The starting design is a nanobody modelled against a very short patch repair endonuclease from Eubacteriales, a DNA repair enzyme.

Target sequence: MRYRKNYKKLPGTPDIAITKYRIAIFCDSEFFHGYNWEIKKQKLGHNREYWIKKIERNMARDRENNFKLIAMDWIPMHFWGQEIQKHTGECVQAVEDLIFELQMSQFDVMISGTRDYIEDIKL

Starting nanobody: QVQLQESGGGLVQAGGSLRLSCVASGRISSSDLMVWFRQAPGKERKFVAAIQAGDTYYAESVKGRFTISRDNAKNTVHLQMNSLKPEDTAVYYCHSVLLGRPSQYWGKGTQVTVSS

Numbering runs sequentially along each chain and follows no antibody scheme. The nanobody's CDR1, CDR2 and nearby framework cover a target helix bearing Arg63, Asn66, Phe67 and Ile70, while CDR3 lies along the target strand from Ile75 to Phe79. Every structure and every effect on binding here is a computational prediction, not a measurement.

## Mutant 1: D55M and P102F

The nanobody's Asp55, in CDR2, forms a salt bridge with target Arg63 and leans on Phe67. Its Pro102, in CDR3, touches target Phe79 and Cys91. The model says that D55M and P102F together weaken the interface, so neither is kept.

Met55 finds no lasting partner, Phe102 lies against target Glu83, His87 and Glu90, and nanobody Gln104 loses its hydrogen bond to the target's Pro76 backbone. The missing salt bridge may matter, but the two effects cannot be separated.

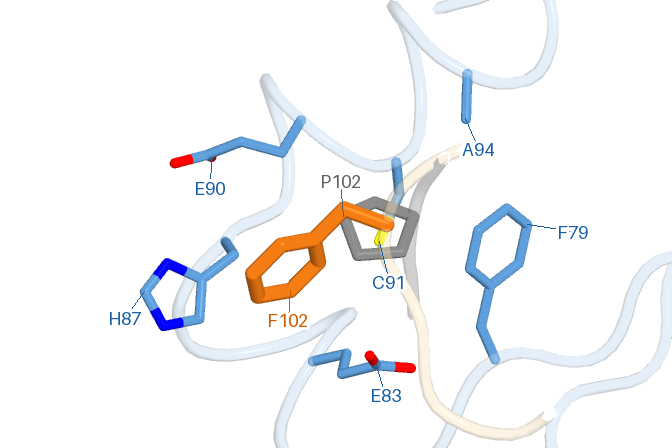
P102F near target Phe79, Glu83, His87, Glu90 and Cys91, with the old side chain gray, the new one orange and target residues blue. Dashes in these pictures mark polar contacts in a single prediction; the discussion ignores those that don't recur across predictions.

## Mutant 2: L99V

Leu99, in CDR3, rests against target His78. The L99V variant's predicted affinity increases, making it the best design so far.

Val99 only grazes His78, and nanobody Gln104 lets go of target Pro76 and Met77. These losses do not explain the gain, though valine's preference for an extended backbone may suit a loop running beside a strand.

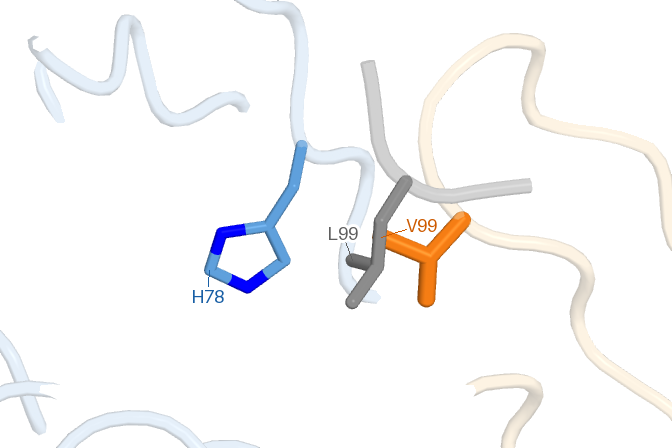
L99V beside target His78.

## Mutant 3: D55S

D55S alone replaces the CDR2 aspartate that pairs with target Arg63 and touches Phe67. Binding is predicted to be weaker than in the best design so far, and Asp55 stays.

Ser55 still meets Phe67 but loses Arg63. Serine is short and uncharged, so this result points to the value of the salt bridge.

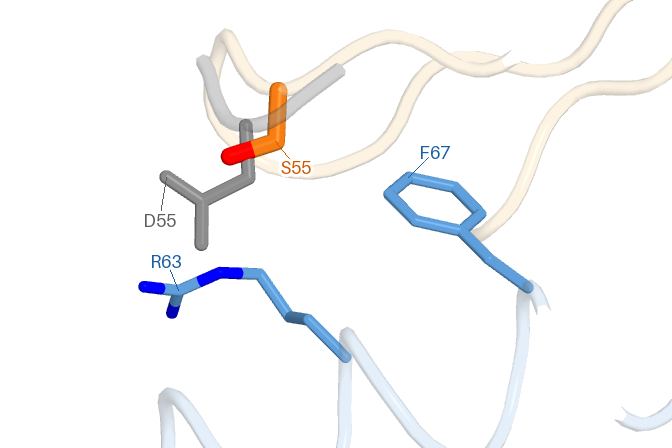
D55S with target Arg63 and Phe67.

## Mutant 4: L33E and D55L

Leu33, in CDR1, sits against the target's Phe67, Ile70 and Pro76, while Asp55 in CDR2 holds target Arg63. Once L33E and D55L are made, the modelled interaction is severely undermined, and both are discarded.

The model cannot place this nanobody reliably, so its contacts are unknown. Putting a charge against a hydrophobic patch and removing a salt bridge could each be costly.

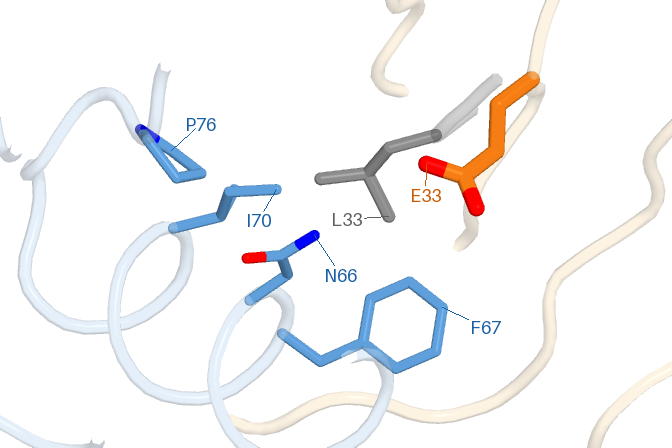
L33E with target Asn66, Phe67, Ile70 and Pro76.

## Mutant 5: L33F and Q52V

L33F enlarges the leucine facing target Phe67, Ile70 and Pro76. Q52V replaces a CDR2 glutamine that hydrogen-bonds to target Asn66 and touches Arg63 and Phe67. According to the model, the pair weakens the interface, and neither is carried forward.

The nanobody shifts. Phe33 meets target Asn66, Phe67 and Ile70, while Val52 keeps only Arg63. Nanobody Arg45 gains a salt bridge to target Asp73, but Val35 and Phe47 in the nanobody leave target Ile70. Extra bulk, the lost hydrogen bond or both may be responsible.

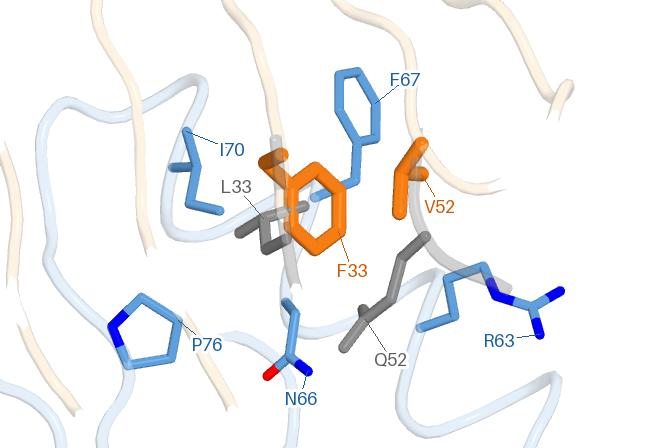
L33F and Q52V with target Arg63, Asn66, Phe67, Ile70 and Pro76.

## Mutant 6: Q52N and Q104R

Q52N shortens the CDR2 side chain that reaches target Asn66. Q104R puts a charge on a CDR3 residue now lying against target Leu98. This variant's predicted affinity falls sharply, so both glutamines remain.

No trustworthy placement emerges. Asparagine may be too short for the hydrogen bond, or arginine may suit its nonpolar neighbour poorly.

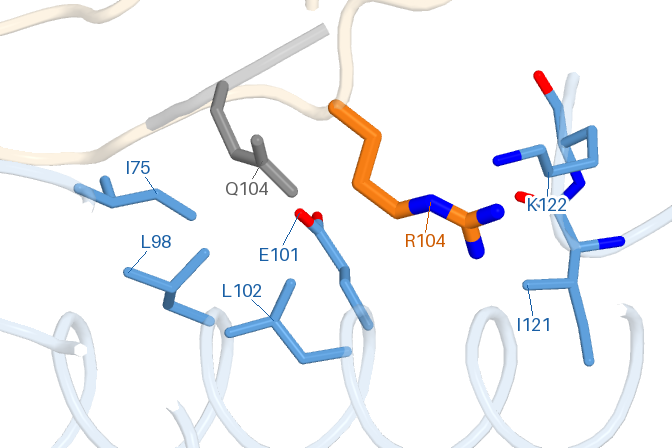
Q104R, laid onto the earlier design's pose, near target Ile75, Leu98, Glu101 and Leu102.

## Mutant 7: T56F

Thr56, in CDR2, only brushes target Phe67. For T56F, computed binding is essentially unchanged, and the mutation is not kept.

Phe56 makes the same glancing contact, suggesting that this position is poorly placed to bring the two rings together.

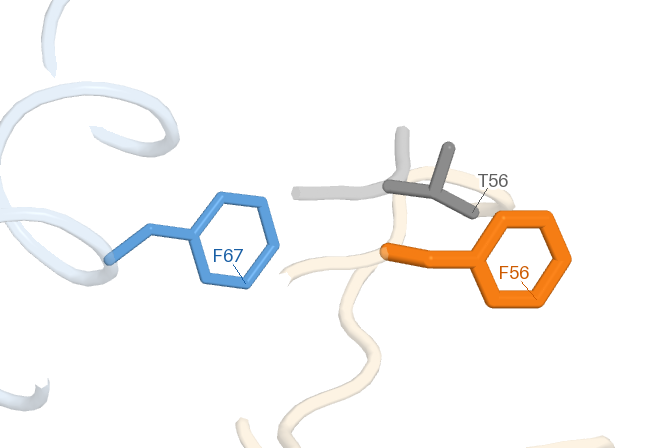
T56F near target Phe67.

## Mutant 8: L33V

L33V trims the CDR1 leucine that contacts target Phe67, Ile70 and Pro76. With this mutation in place, the modelled interaction is strengthened, and L33V joins L99V in the best design so far.

Val33 keeps Phe67 and Ile70 but gives up Pro76, and nanobody Gly100 loses its backbone hydrogen bond to target His78. The contacts alone do not account for the improvement. Perhaps a compact hydrophobic side chain lets the nanobody settle more comfortably on the helix.

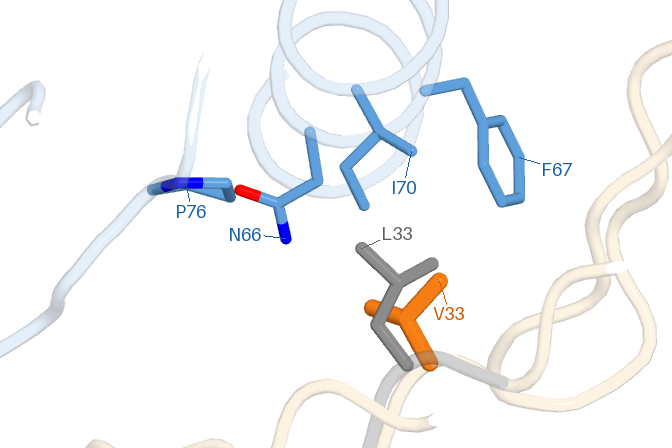
L33V with target Asn66, Phe67, Ile70 and Pro76.

## Mutant 9: G100S and P102G

In CDR3, Gly100 skims target His78 and Glu83, and Pro102 now rests on target Met77 and Phe79. The model says G100S and P102G together strengthen the interface, so both enter the best design so far.

Ser100 lightly touches target His78 and Phe79, and Gly102 grazes target Ile75, Pro76, Met77 and Leu98. Nanobody Val99 gains a backbone-to-backbone hydrogen bond with His78. Replacing rigid proline with glycine may let the loop align with the strand, although neither mutation can be credited alone.

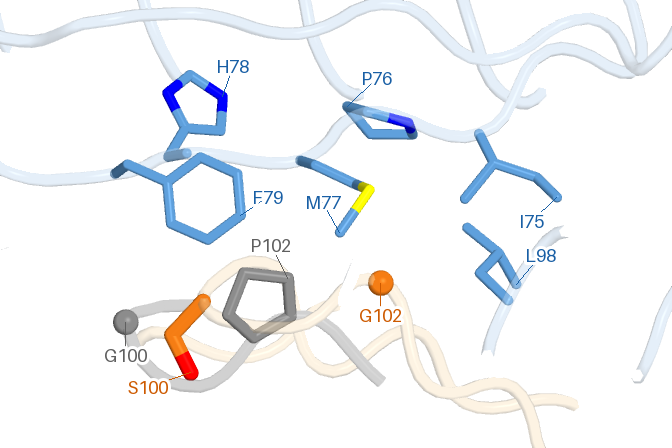
G100S and P102G beside target residues Ile75 to Phe79 and Leu98.

## Mutant 10: S30N

Ser30, in CDR1, has no consistent contact with the target. The S30N variant's predicted affinity is maintained, and serine stays.

Asn30 finds no partner either, as expected for a modest polar swap away from the interface.

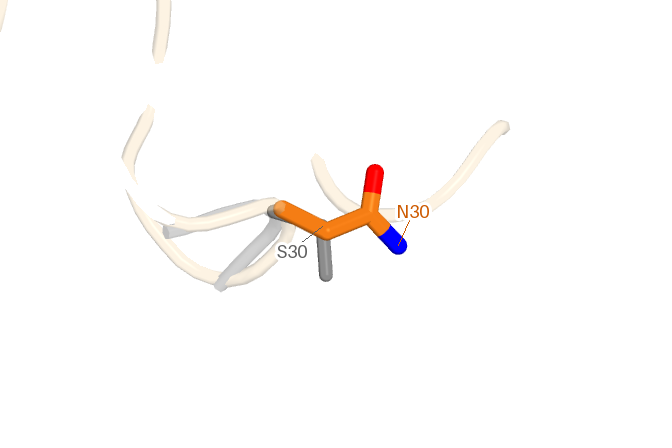
S30N, with no target residue close enough to be drawn.

## Mutant 11: V97Y

Val97, in CDR3, touches both Ile70 on the target helix and Pro76 on its strand. With V97Y, the computed call is weaker binding than the best design so far, so valine is retained.

Tyr97 lies against target Ile75 and Pro76 and hydrogen-bonds to the backbone of Pro76 and Met77, but it loses Ile70. New hydrogen bonds apparently do not make up for a compact hydrophobic fit.

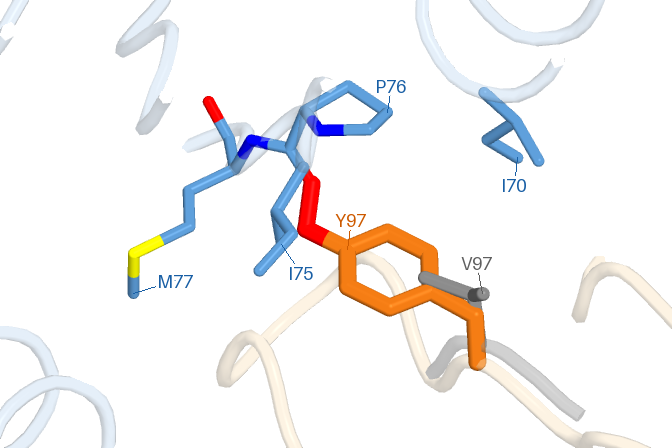
V97Y with target Ile70, Ile75, Pro76 and Met77.

## Mutant 12: I51T and V99R

Ile51, in CDR2, sits at the fringe of target Phe67. Val99, in CDR3, touches target His78 and bonds to its backbone. Once I51T and V99R are made, the modelled interaction is about as strong as before, and neither is adopted.

Thr51 remains peripheral. Arg99 forms a salt bridge with target Asp28 and lies against His78 and Trp80, but the backbone hydrogen bond is gone. The gains and the loss may roughly cancel.

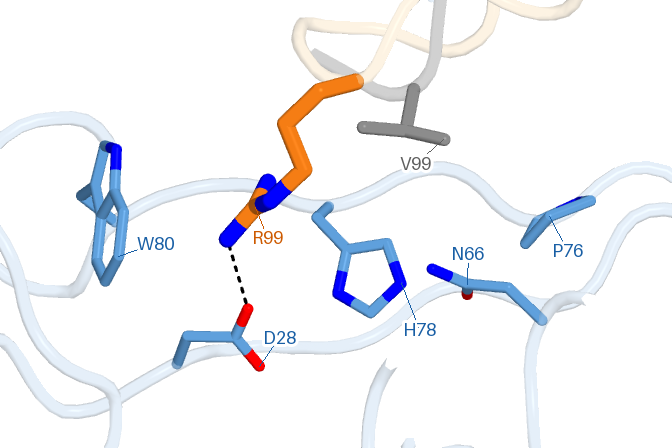
V99R with target Asp28, His78 and Trp80.

## Mutant 13: S100Q

Ser100, in CDR3, makes light contact with target His78 and Phe79. The model says S100Q leaves the interface about as strong, and Ser100 stays.

Gln100 also skims target Trp80 and Glu83, and nanobody Arg101 comes to rest on Phe79. These additions are probably too superficial to matter.

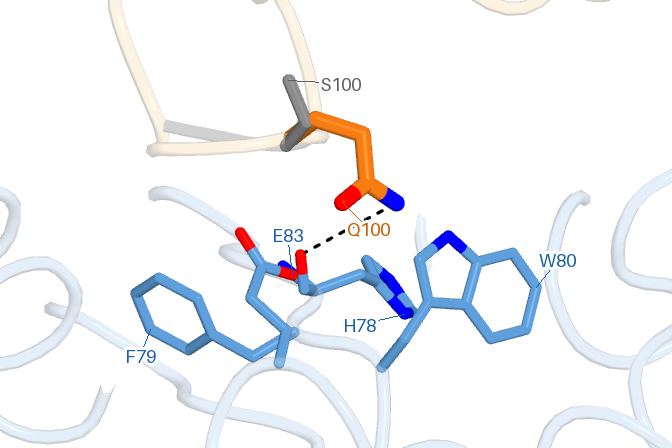
S100Q with target His78, Phe79, Trp80 and Glu83.

## Mutant 14: I51M

I51M changes the CDR2 isoleucine that grazes target Phe67. Predicted affinity holds steady, and the mutation is left out.

Met51 is just as marginal a contact as isoleucine or threonine, so this side chain seems to contribute little to the interface.

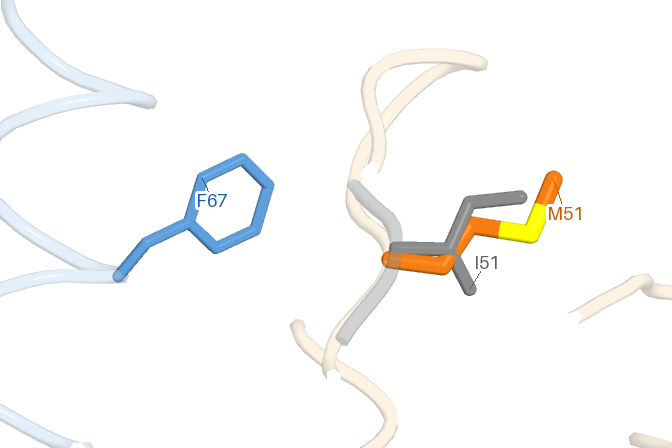
I51M near target Phe67.

## Mutant 15: V33W

Val33, in CDR1, nestles against target Phe67 and Ile70. For V33W, computed binding is far weaker than in the best design so far, and valine stays.

Trp33 touches both and adds target Asn66, but the nanobody shifts. Its Phe37 and Phe47 leave target Ile70, and its Ala50 leaves target Phe67. As in the mutant containing Phe33, nanobody Arg45 pairs with target Asp73 and Phe47 moves onto Phe67. A large ring here likely pries the surrounding residues out of position.

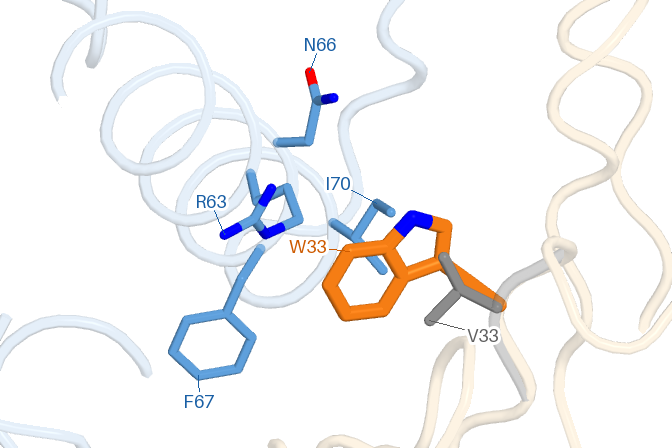
V33W with target Arg63, Asn66, Phe67 and Ile70, the old nanobody laid onto the new pose.

## Mutant 16: Y57W

Tyr57, in CDR2, lies against target Phe67 and Lys68. After Y57W, the modelled interaction is preserved at about the same strength, and tyrosine is kept.

Trp57 maintains both contacts and reaches target Glu64. There seems to be room for either ring, with no clear benefit from the larger one.

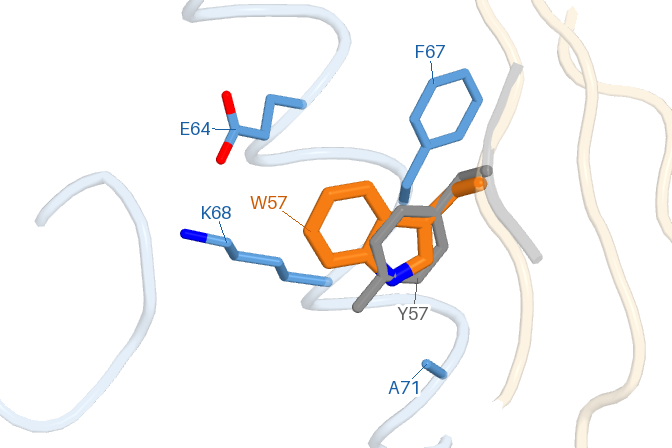
Y57W with target Glu64, Phe67, Lys68 and Ala71.

## What the predictions favor

The best design overall is mutant 9, carrying L33V, L99V, G100S and P102G. It is predicted to bind far better than the start, with a confidently modelled interface.

Final nanobody: QVQLQESGGGLVQAGGSLRLSCVASGRISSSDVMVWFRQAPGKERKFVAAIQAGDTYYAESVKGRFTISRDNAKNTVHLQMNSLKPEDTAVYYCHSVLVSRGSQYWGKGTQVTVSS

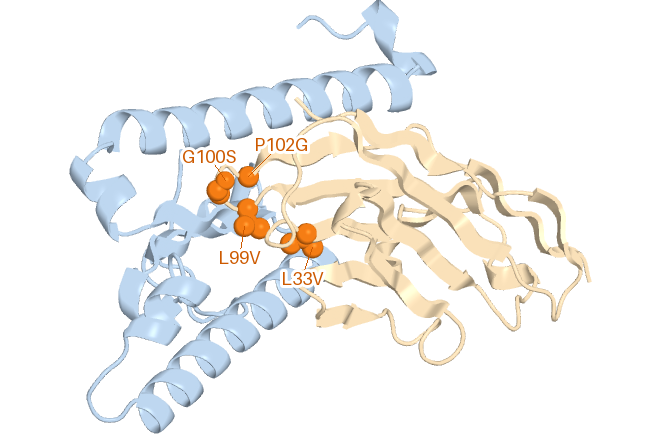
The final complex, with the target pale blue, the nanobody pale orange and the side chains that differ from the start as orange spheres.

The predictions favor a close hydrophobic fit around the target's Phe67 and Ile70. Compact valines suit nanobody positions 33 and 97, supported by Val35, Phe37, Phe47, Ala50 and an aromatic ring at 57. Beside this patch, they favor keeping nanobody Asp55 for its salt bridge to target Arg63. Nanobody Gln52, which bonds to target Asn66, also looks worth keeping, though it is never changed alone.

Along the target strand, the favored CDR3 has Val99 bonding to the backbone of target His78, with Ser100 and Gly102 as a pair. The substitutions tried at nanobody positions 30, 51, 56 and 57, and glutamine at 100, make little predicted difference. The things to avoid are bulky rings at 33 or 97, loss of the negative charge at 55 and, less certainly, a charge at 33 or 104.